Interviewer: The target is an ECF-subfamily RNA polymerase sigma-70 factor from Flavobacteriaceae.

Target sequence: MKIKSIRHSVIPSEDLFLFEQIQEGDTKALDVFFKKYYDKLCRFGVLFESNIHVIEEKVDDVFIQLWSNRDQLNKIKNPKSYIYAILKNDLLRIKNNYQTRPLQNDDQLNSSSLYPSIEDEIIANEQKEINKNVIKNVLESIPKRTRQIFEMSRIDGFKYKEISELLDITPKTVENHIGLALRHISSNVSKLK

Starting minibinder: MKSLEERIEPYREEFDQVRYFHRLAKEDGGGSEFYYQVIKSRFRKVLASGDPEVIAAMRAVVA

Predicted structure:
């Protein structure tokens, strides 16, 4: 036999490979996985919570929980869906976790990635030189829930069924949101003169 | 009236987590964005307490 049977040669996804390394105690793999998903999870968290510091805290908790339970990661078939589900559930149970979040000591903090500040107005002027300003403005005009579902599908790579399960909506509803987002984008881009 | 230990107790989990991840950061030689983010977010919660002695205790953990 010149060629081995490779019918069962399933190459793990990058995320599954990272989970294998994390399960073995590889802290560099944990940091790689954290860097890959931190901002995506923060954006997803906006669906459930308006306070950015609460979102950031709960995103941190996701990775702490993942690290603490690393000996069980081989049970997880879809790492991306797993961490999104944990965050959603944690944010929905937040009624006991509202800390005083007021005008907090935001000293040295540089991470308000979801909620632009006055400094971001200066950065936005520089971003006008980026040919993606049109796309950014069009996406911001879309209703918040529709935009988030669109981003989950087109940017975060979720299948409609996965979005349906994460958000407790039907796949048809997901399809309708995606269709609406695409119509908004197409319509607004063609109107630019 | 309350001892420092009693005033720290509401933040026991934050202190334990900062101690743990600070130790990992030292063992790994630094550079982890995850450890830094966790330490920063737990520190922010302790800062929100407004208690100078509790805050100083957290600073001592990461010194």
């Amino acid at each position: 036999m010149k060629i081995k049977s490779i019918r069962h040669s399933v190459i793990p996804s990058e995320d599954l490979f990272l989970f294998e390394q994390i399960q073995e105690g590889d802290t560099k793999a944990l940091d790689v996985f954290f860097k890959k998903y931190y901002d995506k999870l923060c954006r997803f968290g906006v669906l459930f919570e308006s306070n950015i510091h609460v979102i950031e805290e709960k995103v941190d908790d996701v990775f702490i929980q993942l690290w603490s339970n690393r000996d069980q990661l081989n049970k997880i078939k879809n790492p991306k869906s797993y961490i999104y589900a944990i965050l959603k559930n944690d944010l929905l149970r937040i009624k006991n976790n509202y800390q005083t979040r007021p005008l907090q000591n935001d000293d040295q903090l540089n991470s308000s990635s979801l909620y632009p500040s006055i400094e971001d107005e200066i950065i936005a002027n520089e971003q006008k030189e980026i040919n993606k300003n049109v796309i950014k403005n069009v996406l911001e005009s879309i209703p918040k829930r529709t935009r988030q579902i669109f981003e989950m599908s087109r940017i975060d790579g979720f299948k409609y069924k996965e979005i349906s399960e994460l958000l407790d909506i039907t796949p048809k509803t997901v399809e309708n949101h995606i269709g609406l987002a695409l119509r908004h984008i197409s319509s607004n881009v063609s109107k630019l003169k | 009236m309350k001892s420092l230990e009693e005033r720290i107790e509401p933040y026991r989990e934050e202190f334990d987590q900062v101690r743990y991840f600070h130790r990992l950061a030292k063992e790994d030689g630094g550079g982890s964005e995850f450890y830094y983010q966790v330490i920063k977010s737990r520190f922010r919660k302790v800062l929100a307490s407004g208690d100078p002695e509790v805050i100083a205790a957290m600073r001592a953990v990461v010194a």

Designer: All structures and effects here come from computation, not from experiment.

Interviewer: The first step combines E33A and S41T in the binder. How do you rate the pair?

Designer: Beneficial, by prediction, so it becomes the reference. Both sit in helix 3. Ala33 keeps the backbone hydrogen bond to target Asp31 and the contact with Lys35, and adds target Phe34. Thr41, like the serine, hydrogen-bonds to target Asp60. Elsewhere, binder Tyr36 and Ile39 gain target Tyr115, while binder Gln37 loses Asp60. Removing a negative charge near Asp31 may help, but neither substitution can be credited alone.

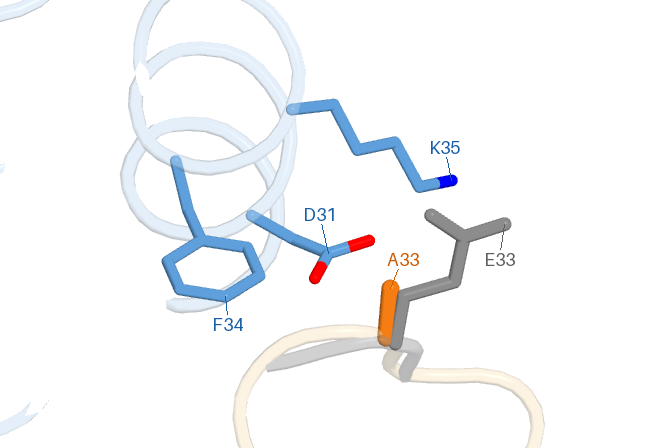
E33A beside target Asp31, Phe34 and Lys35, with the old binder laid onto the new pose, the old side chain gray, the new orange and target residues blue. Dashes in these pictures mark polar contacts in a single prediction; some don't hold up in repeat predictions, and the text doesn't count them.

Interviewer: Is a variant with K40R and F43I worth synthesizing for tighter binding?

Designer: No, it is predicted to bind worse. In helix 3, binder Lys40 forms a salt bridge with target Glu121. Arginine keeps the charge but loses the bridge, only grazing the target around Tyr115 and Ile118. Ile43 retains the phenylalanine's contact with target Leu114 and adds Ser111 and Tyr115, and the binder shifts. The lost bridge is a plausible cause, though the two effects can't be separated.

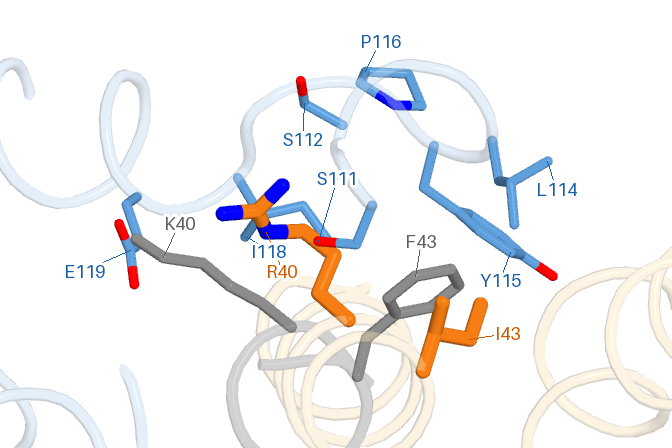
K40R and F43I near target Ser111, Leu114, Tyr115 and Ile118.

Interviewer: Claim: F34Y makes a better binder than the reference. Agree or disagree?

Designer: Disagree; it is predicted to bind far worse. The binder's Phe34, in helix 3, nestles among the target's Leu30, Phe34, Phe63 and Ile64, and its backbone hydrogen-bonds to Asp31. Tyrosine yields no reliable placement of the binder. I infer that this greasy pocket has no room or partner for a hydroxyl.

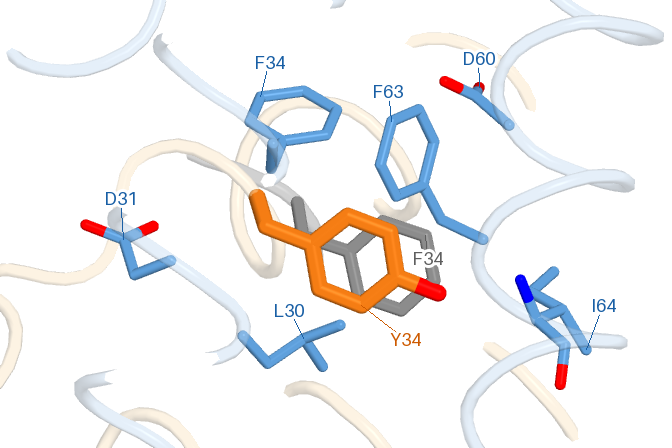
F34Y at target Leu30, Phe34, Phe63 and Ile64.

Interviewer: Is F34V a gain or a loss?

Designer: Seemingly a large loss in predicted binding. Valine still touches target Leu30 and Phe34, but loses Phe63, Ile64 and the backbone hydrogen bond. The binder moves, gaining some contacts but giving up those with target Tyr115 and the bridge to Glu121. Valine is hydrophobic, yet probably too short to fill the pocket.

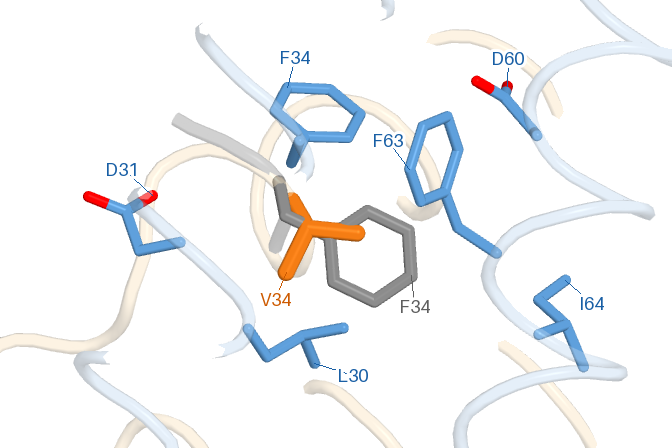
F34V at target Leu30, Phe34, Phe63 and Ile64.

Interviewer: Would F34M outcompete the reference for the target?

Designer: No, the models suggest it would lose. Methionine reaches the same hydrophobic target residues as phenylalanine, but the backbone bond to Asp31 goes, and the shifted binder loses Tyr115 and the Glu121 bridge. The penalty is milder than valine's, suggesting that reach helps, though a flexible chain can't stand in for a flat ring.

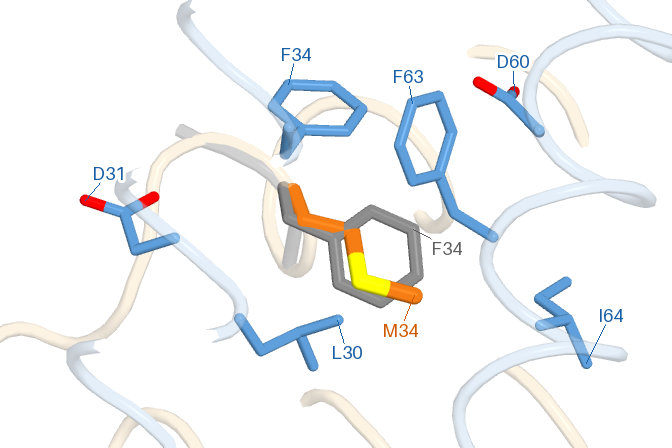
F34M at target Leu30, Phe34, Phe63 and Ile64.

Interviewer: How do you rate F34A?

Designer: Very harmful, the prediction says, with no trustworthy binding arrangement emerging. Replacing the ring with a methyl group presumably leaves the target's hydrophobic pocket almost empty.

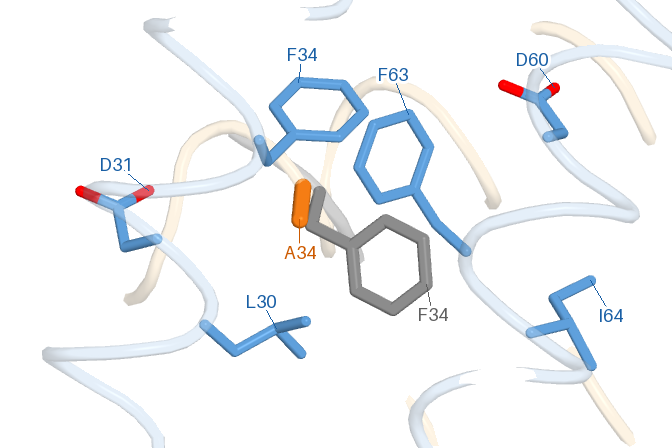
F34A at target Leu30, Phe34, Phe63 and Ile64.

Interviewer: Is S32F worth making?

Designer: Yes, it is expected to bind better, and it becomes the reference, keeping Ala33 and Thr41. Binder Ser32, in the loop before helix 3, hydrogen-bonds to target Asp31. Phenylalanine gives up that bond and lies against Thr27, Lys28 and Asp31. Even polar residues have carbon surfaces, and covering them probably repays more than an exposed hydrogen bond that water can replace.

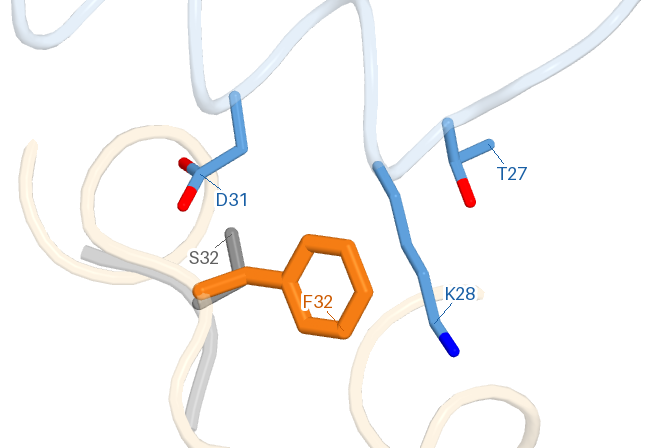
S32F beside target Thr27, Lys28 and Asp31.

Interviewer: Suppose I claim that F34V improves this new reference. Do you agree?

Designer: I disagree; modelled binding is far worse. Here valine keeps the backbone bond to target Asp31, but again misses Phe63 and Ile64. The binder shifts, and its Tyr36 and Lys40 lose contacts with target Glu121. Evidently the backbone bond can't make up for a poorly filled pocket.

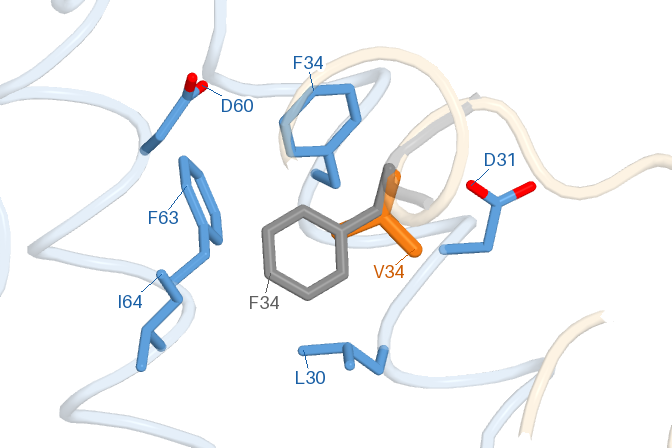
F34V at target Leu30, Asp31, Phe34, Phe63 and Ile64.

Interviewer: What about Q17R, gain or loss?

Designer: A predicted loss. Binder Gln17, in helix 2, only brushes target Ile64, whereas arginine rests against it. The contacts don't explain the result, although placing a charge beside a hydrophobic residue may carry a cost.

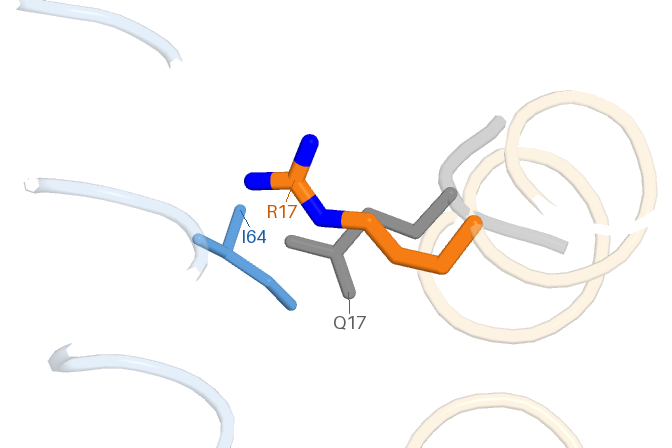
Q17R beside target Ile64.

Interviewer: Would E14D together with F34V outcompete the reference?

Designer: No, it is predicted to lose by a wide margin. Binder Glu14, in helix 2, has no lasting target contact, while aspartate ends up near the like charge of target Glu57. Val34 again falls short of target Phe63 and Ile64. The shifted binder gains a bridge from its Arg42 to Glu57, but its His22 and Tyr36 lose target Tyr115. F34V alone is already very costly, so the aspartate's share is unknown.

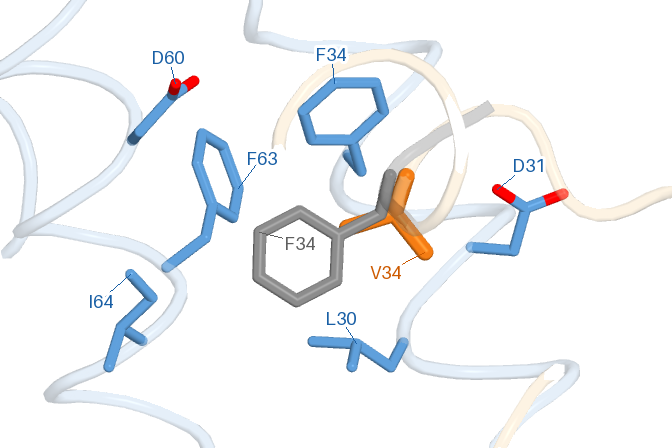
F34V, from this pair, at target Leu30, Phe34, Phe63 and Ile64.

Interviewer: How would you rate Y35L?

Designer: Harmful, according to the models. Binder Tyr35, in helix 3, just skims target Thr27, and leucine makes no consistent contact. Yet the binder shifts: its Leu24 gains target Thr27 and Trp67, while its His22 loses Tyr115 and its Phe32 loses Lys28. The tyrosine may matter indirectly, by holding other binder residues in position.

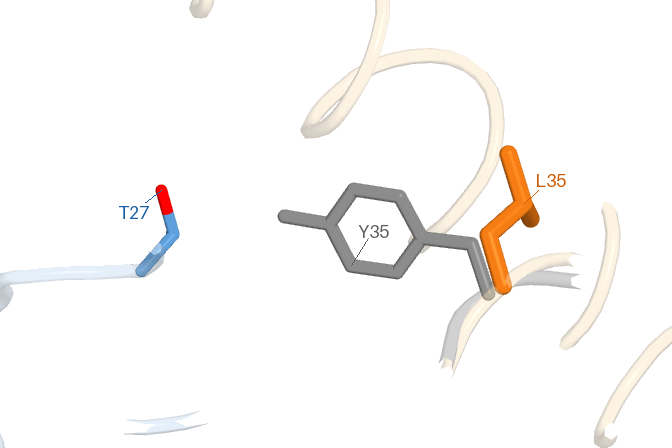
Y35L near target Thr27.

Interviewer: Is F32P worth synthesizing?

Designer: No, its predicted binding is far worse. Proline keeps contact with target Thr27 and Asp31 but not Lys28. The binder moves, and helix 2 loses its hold on target Trp67 and its hydrogen bond to Tyr115. Proline covers less surface and restricts the backbone, so it may also distort the loop.

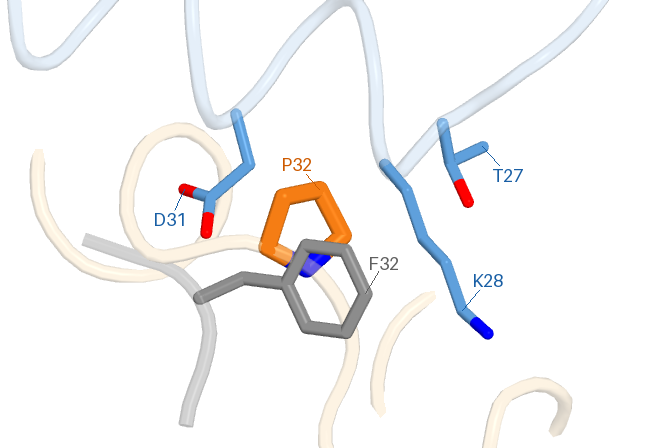
F32P beside target Thr27, Lys28 and Asp31.

Interviewer: Next claim: Y20I beats the reference. Agree?

Designer: Disagree; it is computed to bind worse. Binder Tyr20, in helix 2, both leans on target Trp67 and hydrogen-bonds to it. Isoleucine, shorter and without a polar group, does neither. Ring and hydroxyl disappear together, so I can't say which matters more.

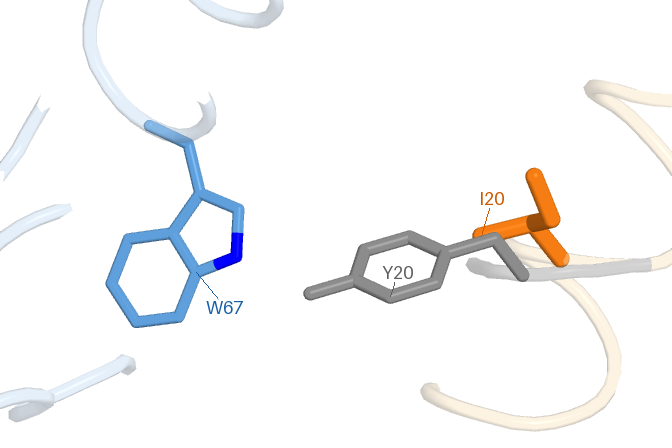
Y20I beside target Trp67.

Interviewer: Does K40E come out as a gain or a loss?

Designer: A large loss, as modelled. Binder Lys40 lies along target Ile118 and Glu121, forming a salt bridge with the latter. Glutamate loses these contacts, and the displaced binder also loses packing against Trp67 and Tyr115. Repulsion from Glu121 is a likely contributor. The earlier arginine variant also lacks the bridge, so side-chain geometry may matter as well as charge.

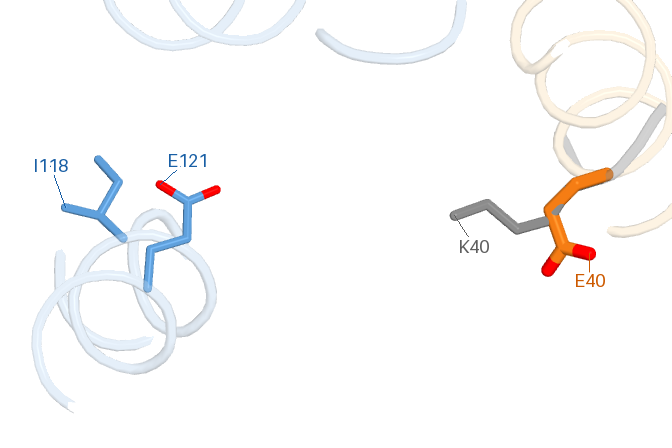
K40E near target Ile118 and Glu121.

Interviewer: Would F21E with F34I outcompete the reference?

Designer: No, it is expected to fall far behind. Binder Phe21, in helix 2, covers target Ile64, which glutamate hardly reaches. Ile34 keeps target Leu30, Phe34, Phe63 and the backbone bond, but also loses Ile64. Binder Gln17 moves onto Ile64, while packing against Trp67 and the bonds to Glu121 go. Stripping both rings from Ile64 probably hurts, but the blame can't be divided.

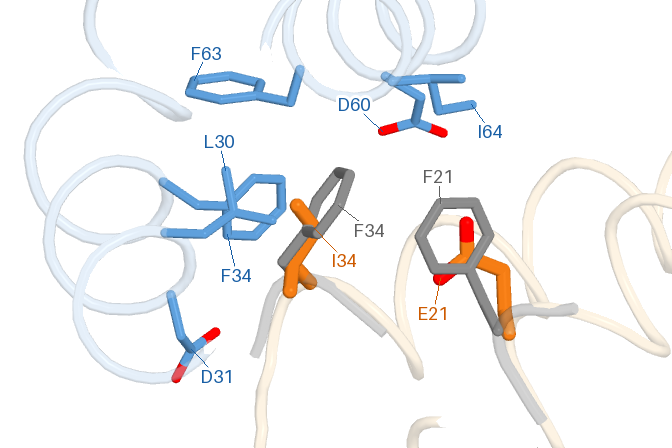
F34I and F21E, with target Leu30, Phe34, Phe63 and Ile64.

Interviewer: How do you rate F34Y now that the binder carries Phe32?

Designer: Again very harmful in the prediction, with no dependable placement on the target. The extra loop contacts apparently can't offset a hydroxyl in the hydrophobic pocket.

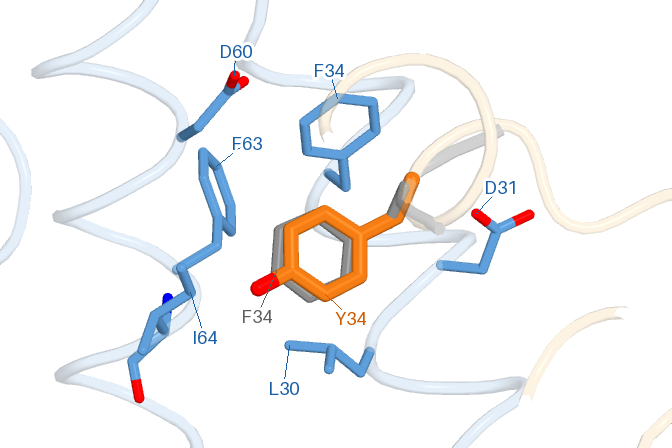
F34Y at target Leu30, Phe34, Phe63 and Ile64.

Interviewer: Would F32Q be worth making?

Designer: No, it is predicted to bind worse. Glutamine touches only target Asp31, giving up Thr27 and Lys28, and binder Lys40 loses its packing against target Glu121. As with serine and proline, the shortfall suggests that this position benefits from a broad ring.

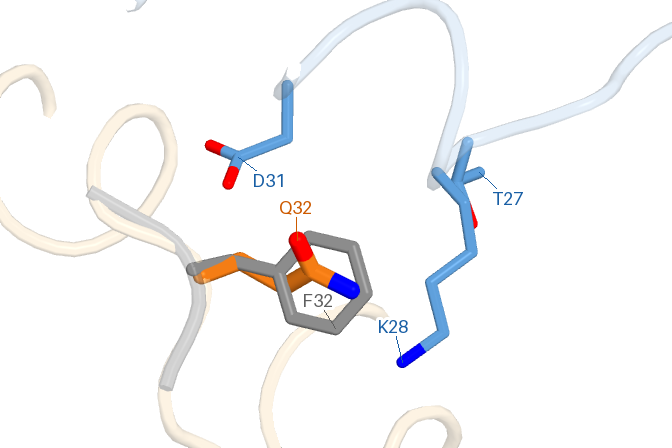
F32Q beside target Thr27, Lys28 and Asp31, with the old binder laid onto the new pose.

Interviewer: Which design is best overall?

Designer: The one carrying S32F, E33A and S41T. Its predicted binding is far better than the starting design's, and its interface is modelled with confidence.

Final sequence: MKSLEERIEPYREEFDQVRYFHRLAKEDGGGFAFYYQVIKTRFRKVLASGDPEVIAAMRAVVA

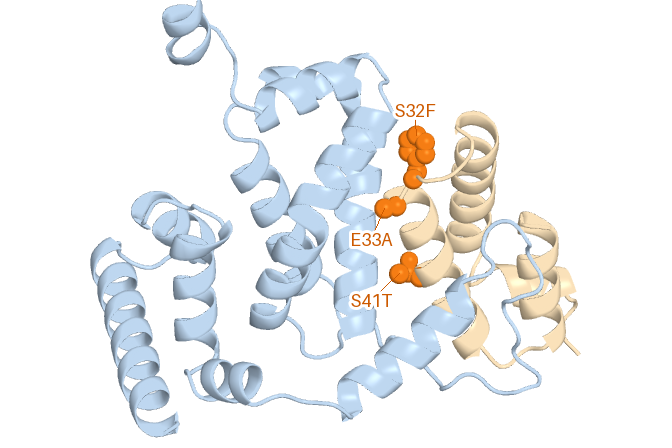
The whole final complex, with the target pale blue, the binder pale orange and side chains that differ from the start as orange spheres.

Interviewer: So what does this target want from a binder?

Designer: Above all, the predictions favor phenylalanine at binder position 34, filling the pocket of target Leu30, Phe34, Phe63 and Ile64. They favor another at position 32, across target Thr27, Lys28 and Asp31, along with tyrosine at 20 against Trp67 and lysine at 40 paired with Glu121. Ala33 and Thr41 are favored as a pair, and Gln17 and Tyr35 are best kept despite their light contacts.

In the final model, binder Phe21 covers target Ile64, and His22, Tyr36 and Ile39 gather around target Tyr115, a contact that often weakens in poorer variants. Binder Arg42 and Arg44 meet the target's acidic Asp60, Asp61 and Glu56, though neither arginine is tested here.

The predictions argue against smaller, flexible or hydroxyl-bearing replacements at 34, proline or small polar side chains at 32, isoleucine at 20, and a negative charge at 40.